# A helical minibinder on the surface of ribonuclease VapC

The binder covered a surface of ribonuclease VapC formed by several helices and an extended loop, with hydrophobic and aromatic side chains bordered by charged ones. The starting minibinder, 64 residues long, laid two helices across this patch. All structures and binding outcomes here came from computational prediction, and none was measured.

Target sequence: MIADTDFLIDLMKRDTGARQKLRELEAEGIPVKIPAMAVLELYIGVGAEMSDDEEREVREILRPHPFVPMSDEISRIAGRRIGEGDTSKLKKNKGDAAIGATGEVEGEAVLTRNVDDFEAFGFDVETY

Starting binder: SSAEAKRADSFIRGAMKALLMSGEPLTEKEKKALQAMYDDYKPYFEDPELEKEFKEFKEKHFNS

Computed backbone of the complex, before any changes:
């Protein structure tokens, strides 16, 4: 599974649905992998005024999960999906393109509640 | 540890590459987030070249 940024934020907020989904995936032996763009977006989403405690919380939420580096292939897929333009009418989101491209390269679905956003780019999704 | 240092380096390099993938200029939110992320992970960096890479990235992409 590839975590979208909102899944990680929901874990930080102790969201019941996110926590339950993580436990289910752990029980099945299915890793939740962190795409490179999601790490950056955590810092965008938590905001410019992060406390030391918030920074520690970000590091702790990421620690138990495998990381997927940003590769040239991920960048090319993401850039192509952004350039195709059909979904930009609804929203312009290079973050979703990069996260979804990570899922495509890894052969795994994106774990998200924003199903329409990722399906608009043509990516496989799983909700929580 | 060495695994933590490699991961921290990869986080910063991954973020810099991800920000460039669309070819669009970086927003102020993206610049601030990247800087905050760099500062937070800097204590864990192992590769001495990373600071130079980050400085060069900022010189090229933070001044629009």
């Amino acid at each position: 599974m590839i975590a979208d940024t909102d899944f990680l934020i929901d874990l930080m907020k102790r969201d019941t649905g996110a926590r339950q989904k993580l436990r289910e995936l752990e029980a099945e032996g299915i890793p939740v992998k962190i795409p490179a763009m999601a790490v950056l977006e955590l810092y965008i989403g938590v905001g410019a005024e992060m406390s030391d405690d918030e920074e520690r919380e970000v590091r702790e939420i990421l620690r138990p999960h495998p990381f997927v580096p940003m590769s040239d292939e991920i960048s090319r897929i993401a850039g192509r999906r952004i350039g195709e333009g059909d979904t930009s009418k609804l929203k312009k989101n290079k973050g979703d393109a990069a996260i979804g491209a990570t899922g495509e390269v890894e052969g795994e679905a994106v774990l998200t509640r924003n199903v329409d956003d990722f399906e608009a780019f043509g990516f496989d999704v799983e909700t929580y | 540890s060495s695994a933590e240092a490699k991961r921290a380096d990869s986080f910063i390099r991954g973020a810099m590459k991800a920000l460039l993938m669309s070819g669009e200029p970086l927003t102020e939110k993206e610049k601030k987030a990247l800087q905050a992320m760099y500062d937070d992970y800097k204590p864990y960096f192992e590769d001495p070249e990373l600071e130079k890479e980050f400085k060069e990235f900022k010189e090229k992409h933070f001044n629009s």

A script chose the replacements, and each design was built on and compared with the baseline, the best design up to that point.

## Helix 1 along the target's loop and adjoining helices

The p.Phe11Ile variant was predicted to gain affinity for the target, and it became the baseline. In binder helix 1, isoleucine packed against target Val39 and Phe67 just as phenylalanine had, while binder Ala18 and Ser22 lost contact with target Met37 and Lys94, respectively. The smaller, branched side chain may have fitted this hydrophobic spot more comfortably, but the contacts did not explain the gain.

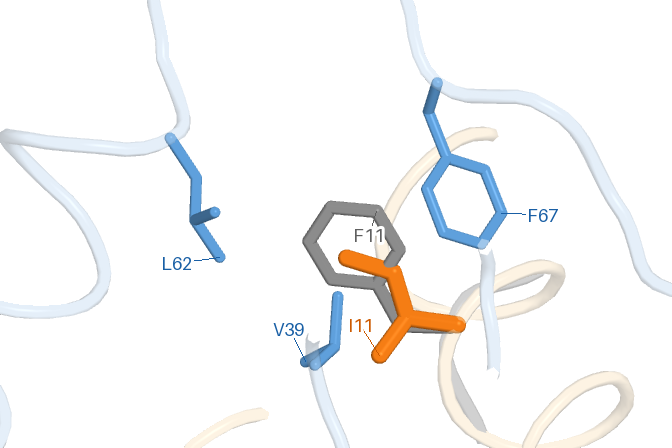
Binder p.Phe11Ile beside target Val39, Leu62 and Phe67, with the old side chain in gray, the new one in orange and target residues in blue. In every panel, a dashed line is a polar contact in that particular model; only those that persist from model to model count as bonds in the text.

Introducing p.Lys17Ile + p.Met21Glu brought a steep decline in predicted binding, and the pair was dropped. Binder Ile17 still touched target Met70 but gave up lysine's hydrogen bond to that backbone and its salt bridge with target Asp72. Binder Met21 had lain against target Met70, Ala78, Lys94 and Ala98, whereas glutamate retained only Ala78. Placing a carboxylate in largely nonpolar surroundings was a plausible cost, although this design could not separate the replacements.

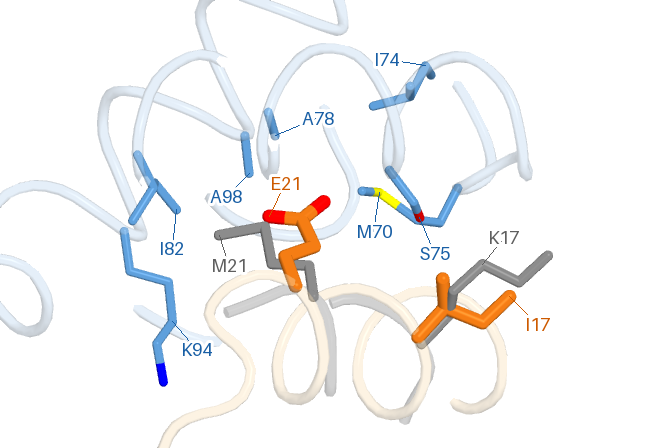
Binder p.Lys17Ile + p.Met21Glu near target Met70, Ala78, Lys94 and Ala98.

Carrying p.Gly14Ser, the binder was expected to attach more firmly, and this design became the baseline. Glycine had only grazed target Ala36 and Met70. Serine settled against target Pro69 and Met70 and hydrogen-bonded to the Met70 backbone, amid small contact gains and losses elsewhere. A short polar side chain probably suited the site because it could fill a narrow gap and pair with the loop's exposed backbone.

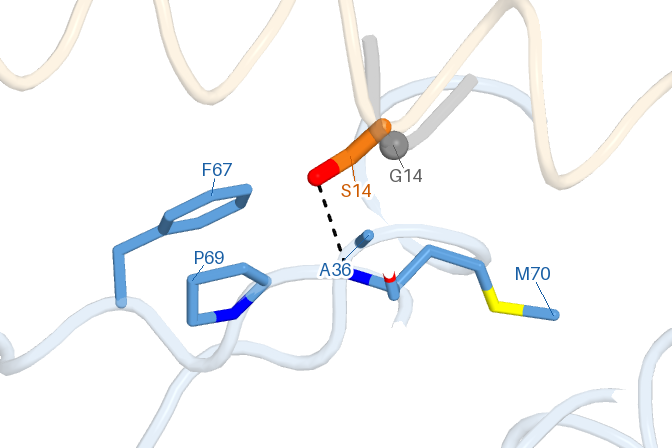
Binder p.Gly14Ser with target Ala36, Phe67, Pro69 and Met70.

In the predictions, p.Met21Phe appeared to be neutral and was not adopted. The ring kept methionine's contacts with target Met70, Ser75, Lys94 and Ala98 and also reached target Met37, Ala78, Gly79 and Ile82. The pocket evidently had room for an aromatic group, but wider contact alone brought no clear benefit.

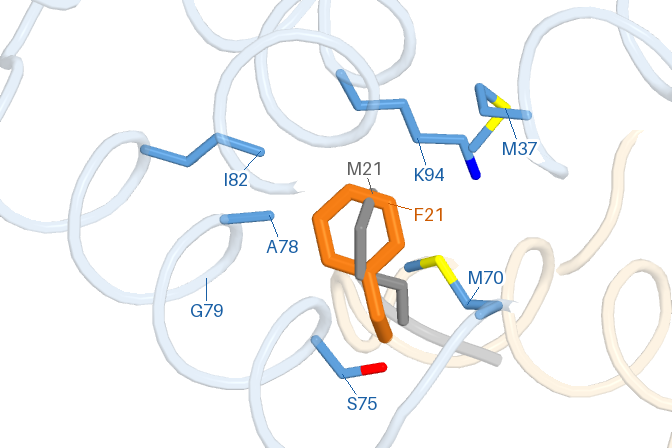
Binder p.Met21Phe among target Met37, Met70, Ala78, Ile82 and Lys94.

## Helix 2 around target Tyr43

The replacement p.Ala36Ser was computed to be binding-neutral, leaving the baseline in place. Alanine in binder helix 2 had only brushed target Tyr43 and Glu55. Serine did the same and also skimmed target Ala48, but its hydroxyl found no steady hydrogen-bond partner there.

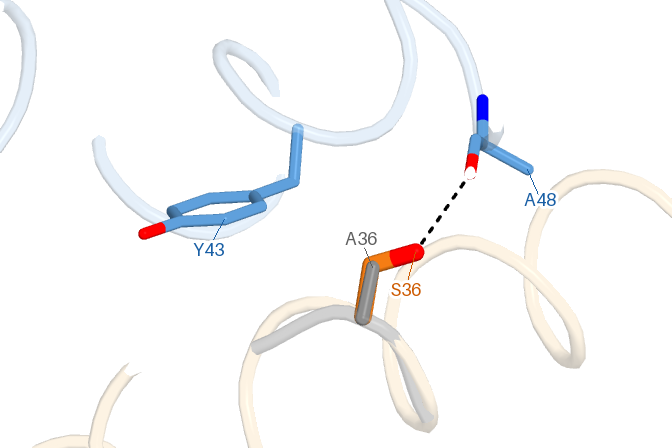
Binder p.Ala36Ser near target Tyr43 and Ala48.

Under p.Tyr41Phe, modelled binding was essentially unaffected, so the binder kept tyrosine. Both rings rested against target Tyr43 and Arg59, suggesting that the hydroxyl contributed little. New contacts from binder Arg7 to target Leu62 and from binder Asp40 to target Tyr43 made no evident difference.

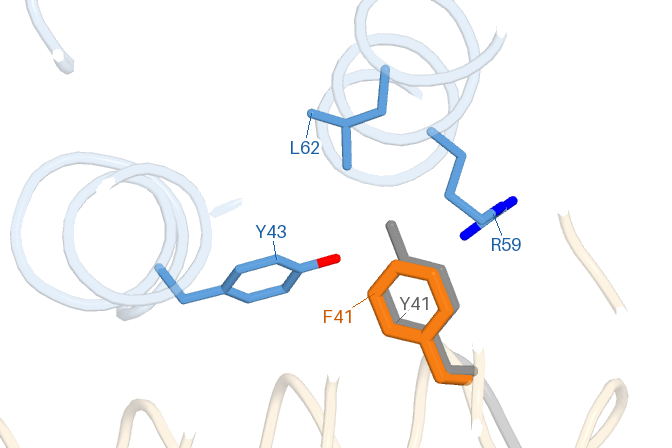
Binder p.Tyr41Phe beside target Tyr43, Arg59 and Leu62.

## The two helices and their margins

The p.Asp9Glu + p.Met21Phe variant was predicted to gain affinity, and both replacements entered the baseline. Binder Phe21 again extended beyond methionine's reach to target Met37, Ala78 and Ile82. Elsewhere, binder Ser14 picked up target Phe67 and binder Met37 regained target Val39, while a few peripheral contacts lapsed.

Neither aspartate nor glutamate at binder position 9 made steady contact with the target. Since p.Met21Phe alone had been neutral, the difference pointed to Glu9, at least in the presence of Phe21. Glutamate favors helices more than aspartate does and may have steadied helix 1, but it was never tried alone.

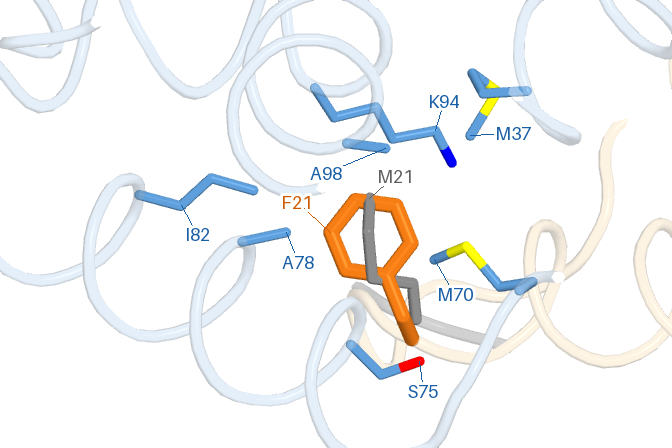
Binder p.Met21Phe with target Met37, Met70, Ser75, Ala78, Ile82, Lys94 and Ala98.

Introducing p.Tyr44Asn produced no real shift in predicted binding, and the baseline stood. The binder's tyrosine had made only glancing contact with target Arg59, and asparagine made no lasting contact, so there was probably little to lose.

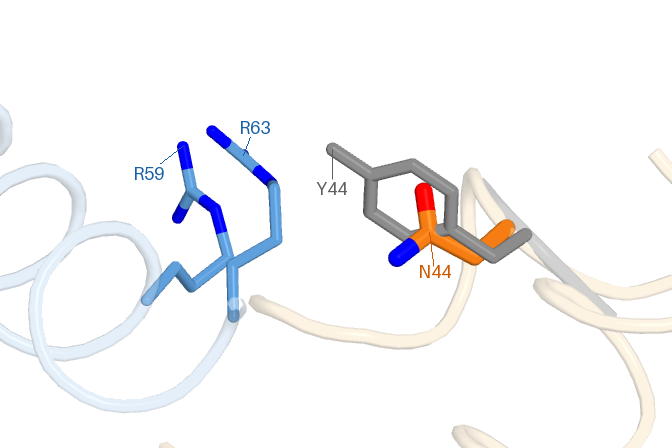
Binder p.Tyr44Asn near target Arg59 and Arg63.

Carrying p.Ser14Lys, the binder was expected to attach far less firmly, and the replacement was discarded. Serine had nestled against target Phe67, Pro69 and Met70 with a hydrogen bond to the Met70 backbone. The lysine variant could not be placed reliably on the target, so its contacts were unknown. Most likely a long, charged chain did not fit a gap that accepted glycine and favored serine.

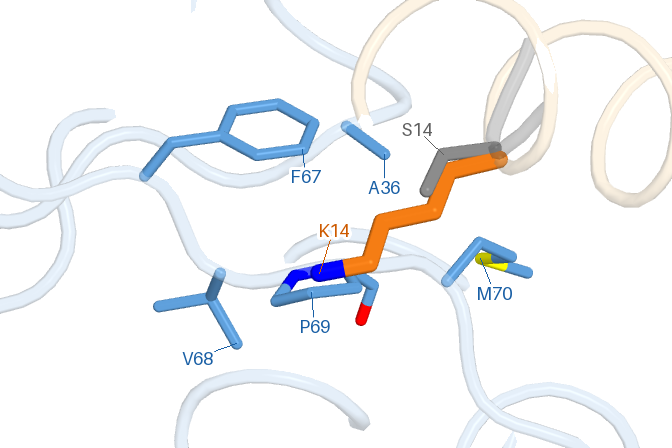
Binder p.Ser14Lys, laid onto the earlier design's pose, beside target Phe67, Pro69 and Met70.

The pair p.Lys17Asn + p.Ala36Val appeared neutral in the modelling and was not carried forward. Binder Asn17 stayed against target Met70 and hydrogen-bonded to its backbone, but lacked the salt bridge to target Asp72. Binder Val36 packed against target Tyr43, which alanine had only brushed. Either both changes mattered little or their effects cancelled.

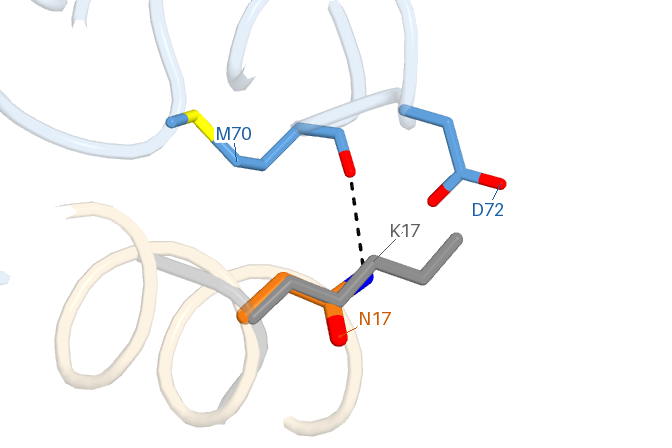
Binder p.Lys17Asn with target Met70 and Asp72.

The replacement p.Glu4Thr was binding-neutral by prediction and was set aside. Near the start of helix 1, binder Glu4 had formed a salt bridge with target Arg63 in the starting design, but hardly touched it in the baseline. Threonine, with no steady contact, therefore seemed to sacrifice little.

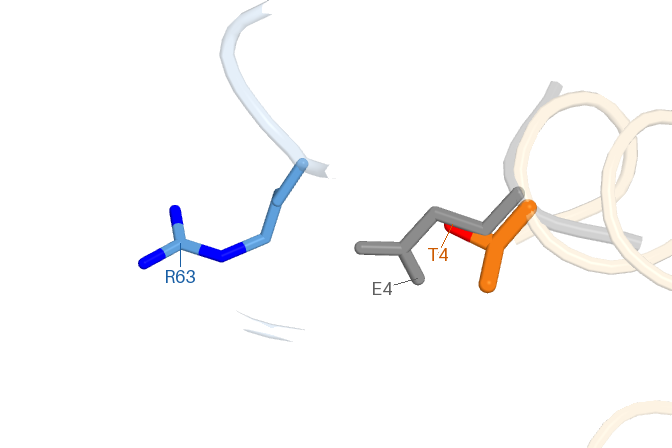
Binder p.Glu4Thr near target Arg63.

Under p.Lys17Leu, computed binding was about the same, and the baseline kept lysine. Leucine preserved the packing against target Met70 and added target Ser71, while the salt bridge with target Asp72 disappeared. Exposed ion pairs often contribute little because water competes for both charges, which may have applied here.

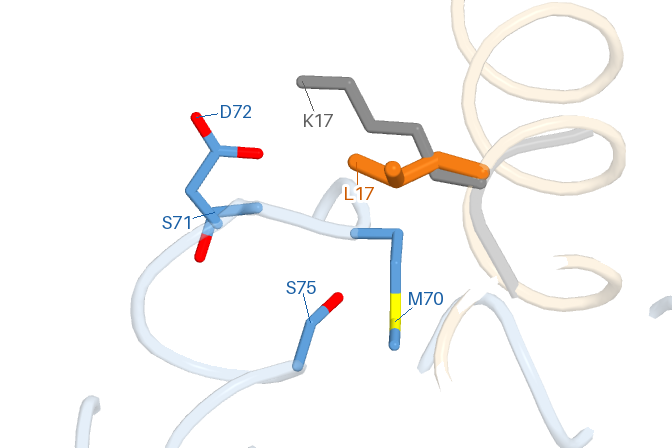
Binder p.Lys17Leu beside target Met70, Ser71 and Asp72.

The p.Lys17Ile variant was predicted to roughly keep the baseline's affinity and was not retained. Isoleucine also held on to target Met70 without the salt bridge to Asp72. This implicated p.Met21Glu in the steep decline under p.Lys17Ile + p.Met21Glu, although the baseline had changed in between.

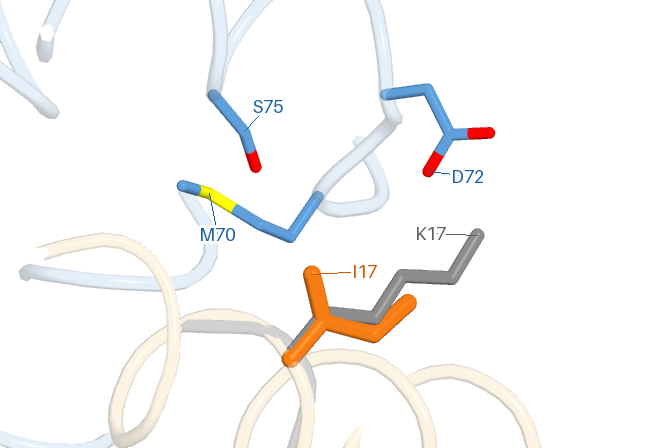
Binder p.Lys17Ile with target Met70, Asp72 and Ser75.

## The connecting loop and the rim

Introducing p.Ser22Gln left predicted binding about where it was, so the baseline did not change. In the binder's connecting loop, serine had only skimmed target Lys94. Gln22 packed against target Met37 and made a hydrogen bond from its backbone to Lys94. However, binder Phe21 lost target Met37, and the salt bridges from binder Lys17 to target Asp72 and binder Glu30 to target Lys94 opened, perhaps offsetting the gains.

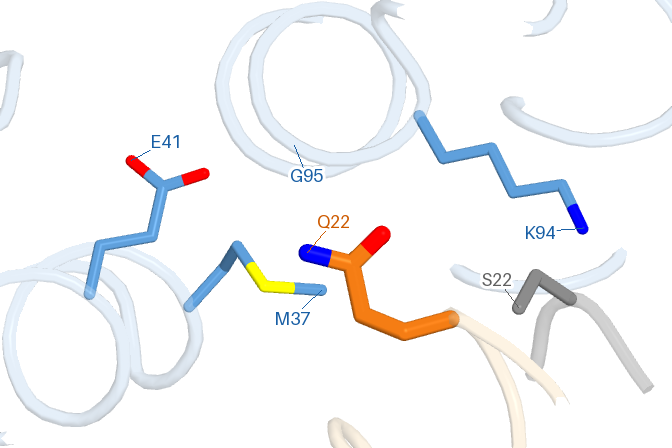
Binder p.Ser22Gln near target Met37 and Lys94, with the old binder laid onto the new pose.

Carrying p.Glu4Ser, the binder was expected to attach with about equal firmness, and glutamate stayed. Like threonine, serine gave up the faint contact with target Arg63, reinforcing the impression that this position lay outside the working interface.

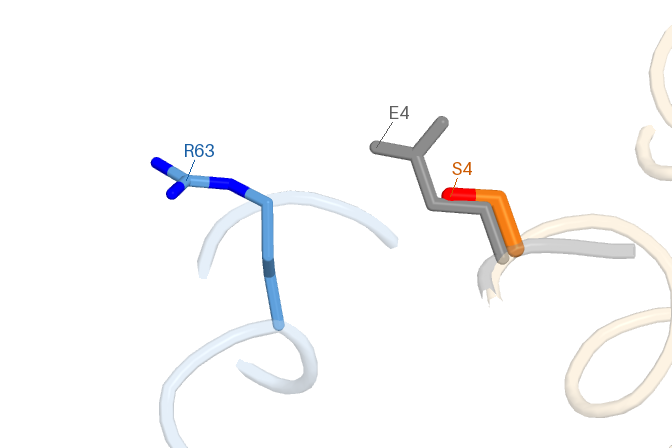
Binder p.Glu4Ser near target Arg63.

According to the modelling, p.Glu30Asp appeared neutral, and it was not kept. The shorter acid in binder helix 2 lost the salt bridge to target Lys94 and only grazed target Ile44. Binder Ser22 hydrogen-bonded to Lys94 instead and binder Lys32 met target Ala48, which may have compensated.

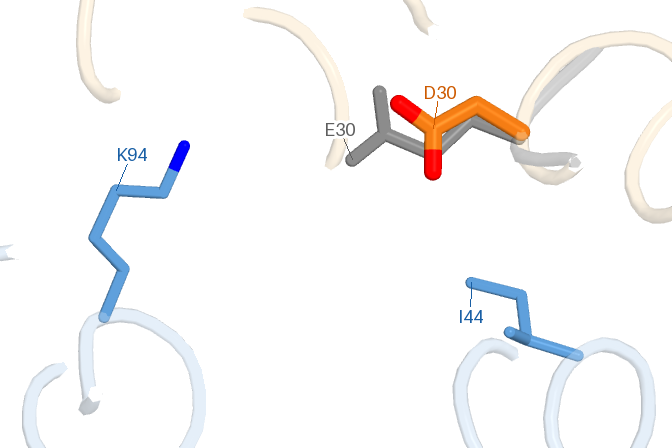
Binder p.Glu30Asp with target Ile44 and Lys94.

The pair p.Ile11Met + p.Ala36Ile was computed to be binding-neutral and left the baseline unchanged. Binder Ile11 by then packed only against target Phe67, and methionine reached target Val39 as well. Binder Ile36 turned alanine's light touches on target Tyr43 and Glu55 into packing. Binder Lys32 also engaged target Gly47, while binder Met37 lost target Leu40. The added bulk was accommodated without a net benefit.

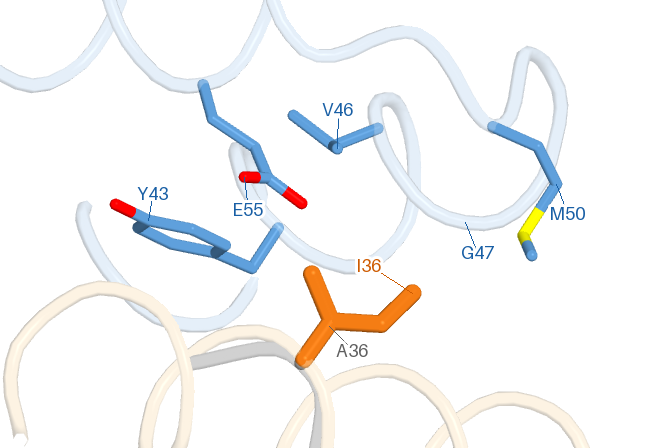
Binder p.Ala36Ile near target Tyr43, Gly47 and Glu55.

## The interface as a whole

The best design carried p.Asp9Glu + p.Phe11Ile + p.Gly14Ser + p.Met21Phe. It had a confidently modelled interface and was predicted to bind far better than the starting design.

Final binder: SSAEAKRAESIIRSAMKALLFSGEPLTEKEKKALQAMYDDYKPYFEDPELEKEFKEFKEKHFNS

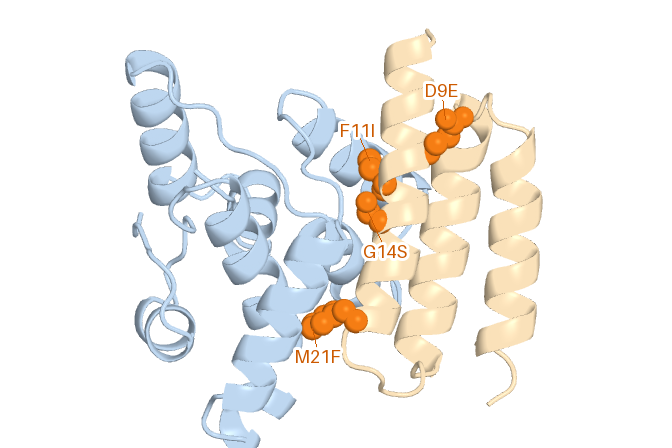
The final complex, with the target in pale blue, the binder in pale orange and the side chains that differ from the start as orange spheres.

The predictions favored a close fit between binder helix 1 and the target loop from Phe67 to Met70. Binder position 14 did best with a small serine bonded to the Met70 backbone, and position 11 preferred isoleucine to phenylalanine against target Phe67. Position 21 suited a large hydrophobic side chain in the pocket around target Met70, Ala78 and Ala98, with phenylalanine coming out ahead only alongside Glu9.

Other contacts went untested but persisted in the final model. Binder Arg7 hydrogen-bonded to the backbone of target Leu62 and His65, and binder Leu19, Ala33 and Met37 covered the patch of target Val39, Leu40, Tyr43 and Ile44. Binder Asp40 paired with target Tyr43 and Arg59, despite the like charge of target Glu55 nearby.

Binder position 41 accepted either tyrosine or phenylalanine, and positions 4, 17, 22, 30, 36 and 44 tolerated change without a predicted gain, even where salt bridges were lost. What the predictions argued against was a long, charged side chain at binder position 14 and, less directly, an acidic one at position 21.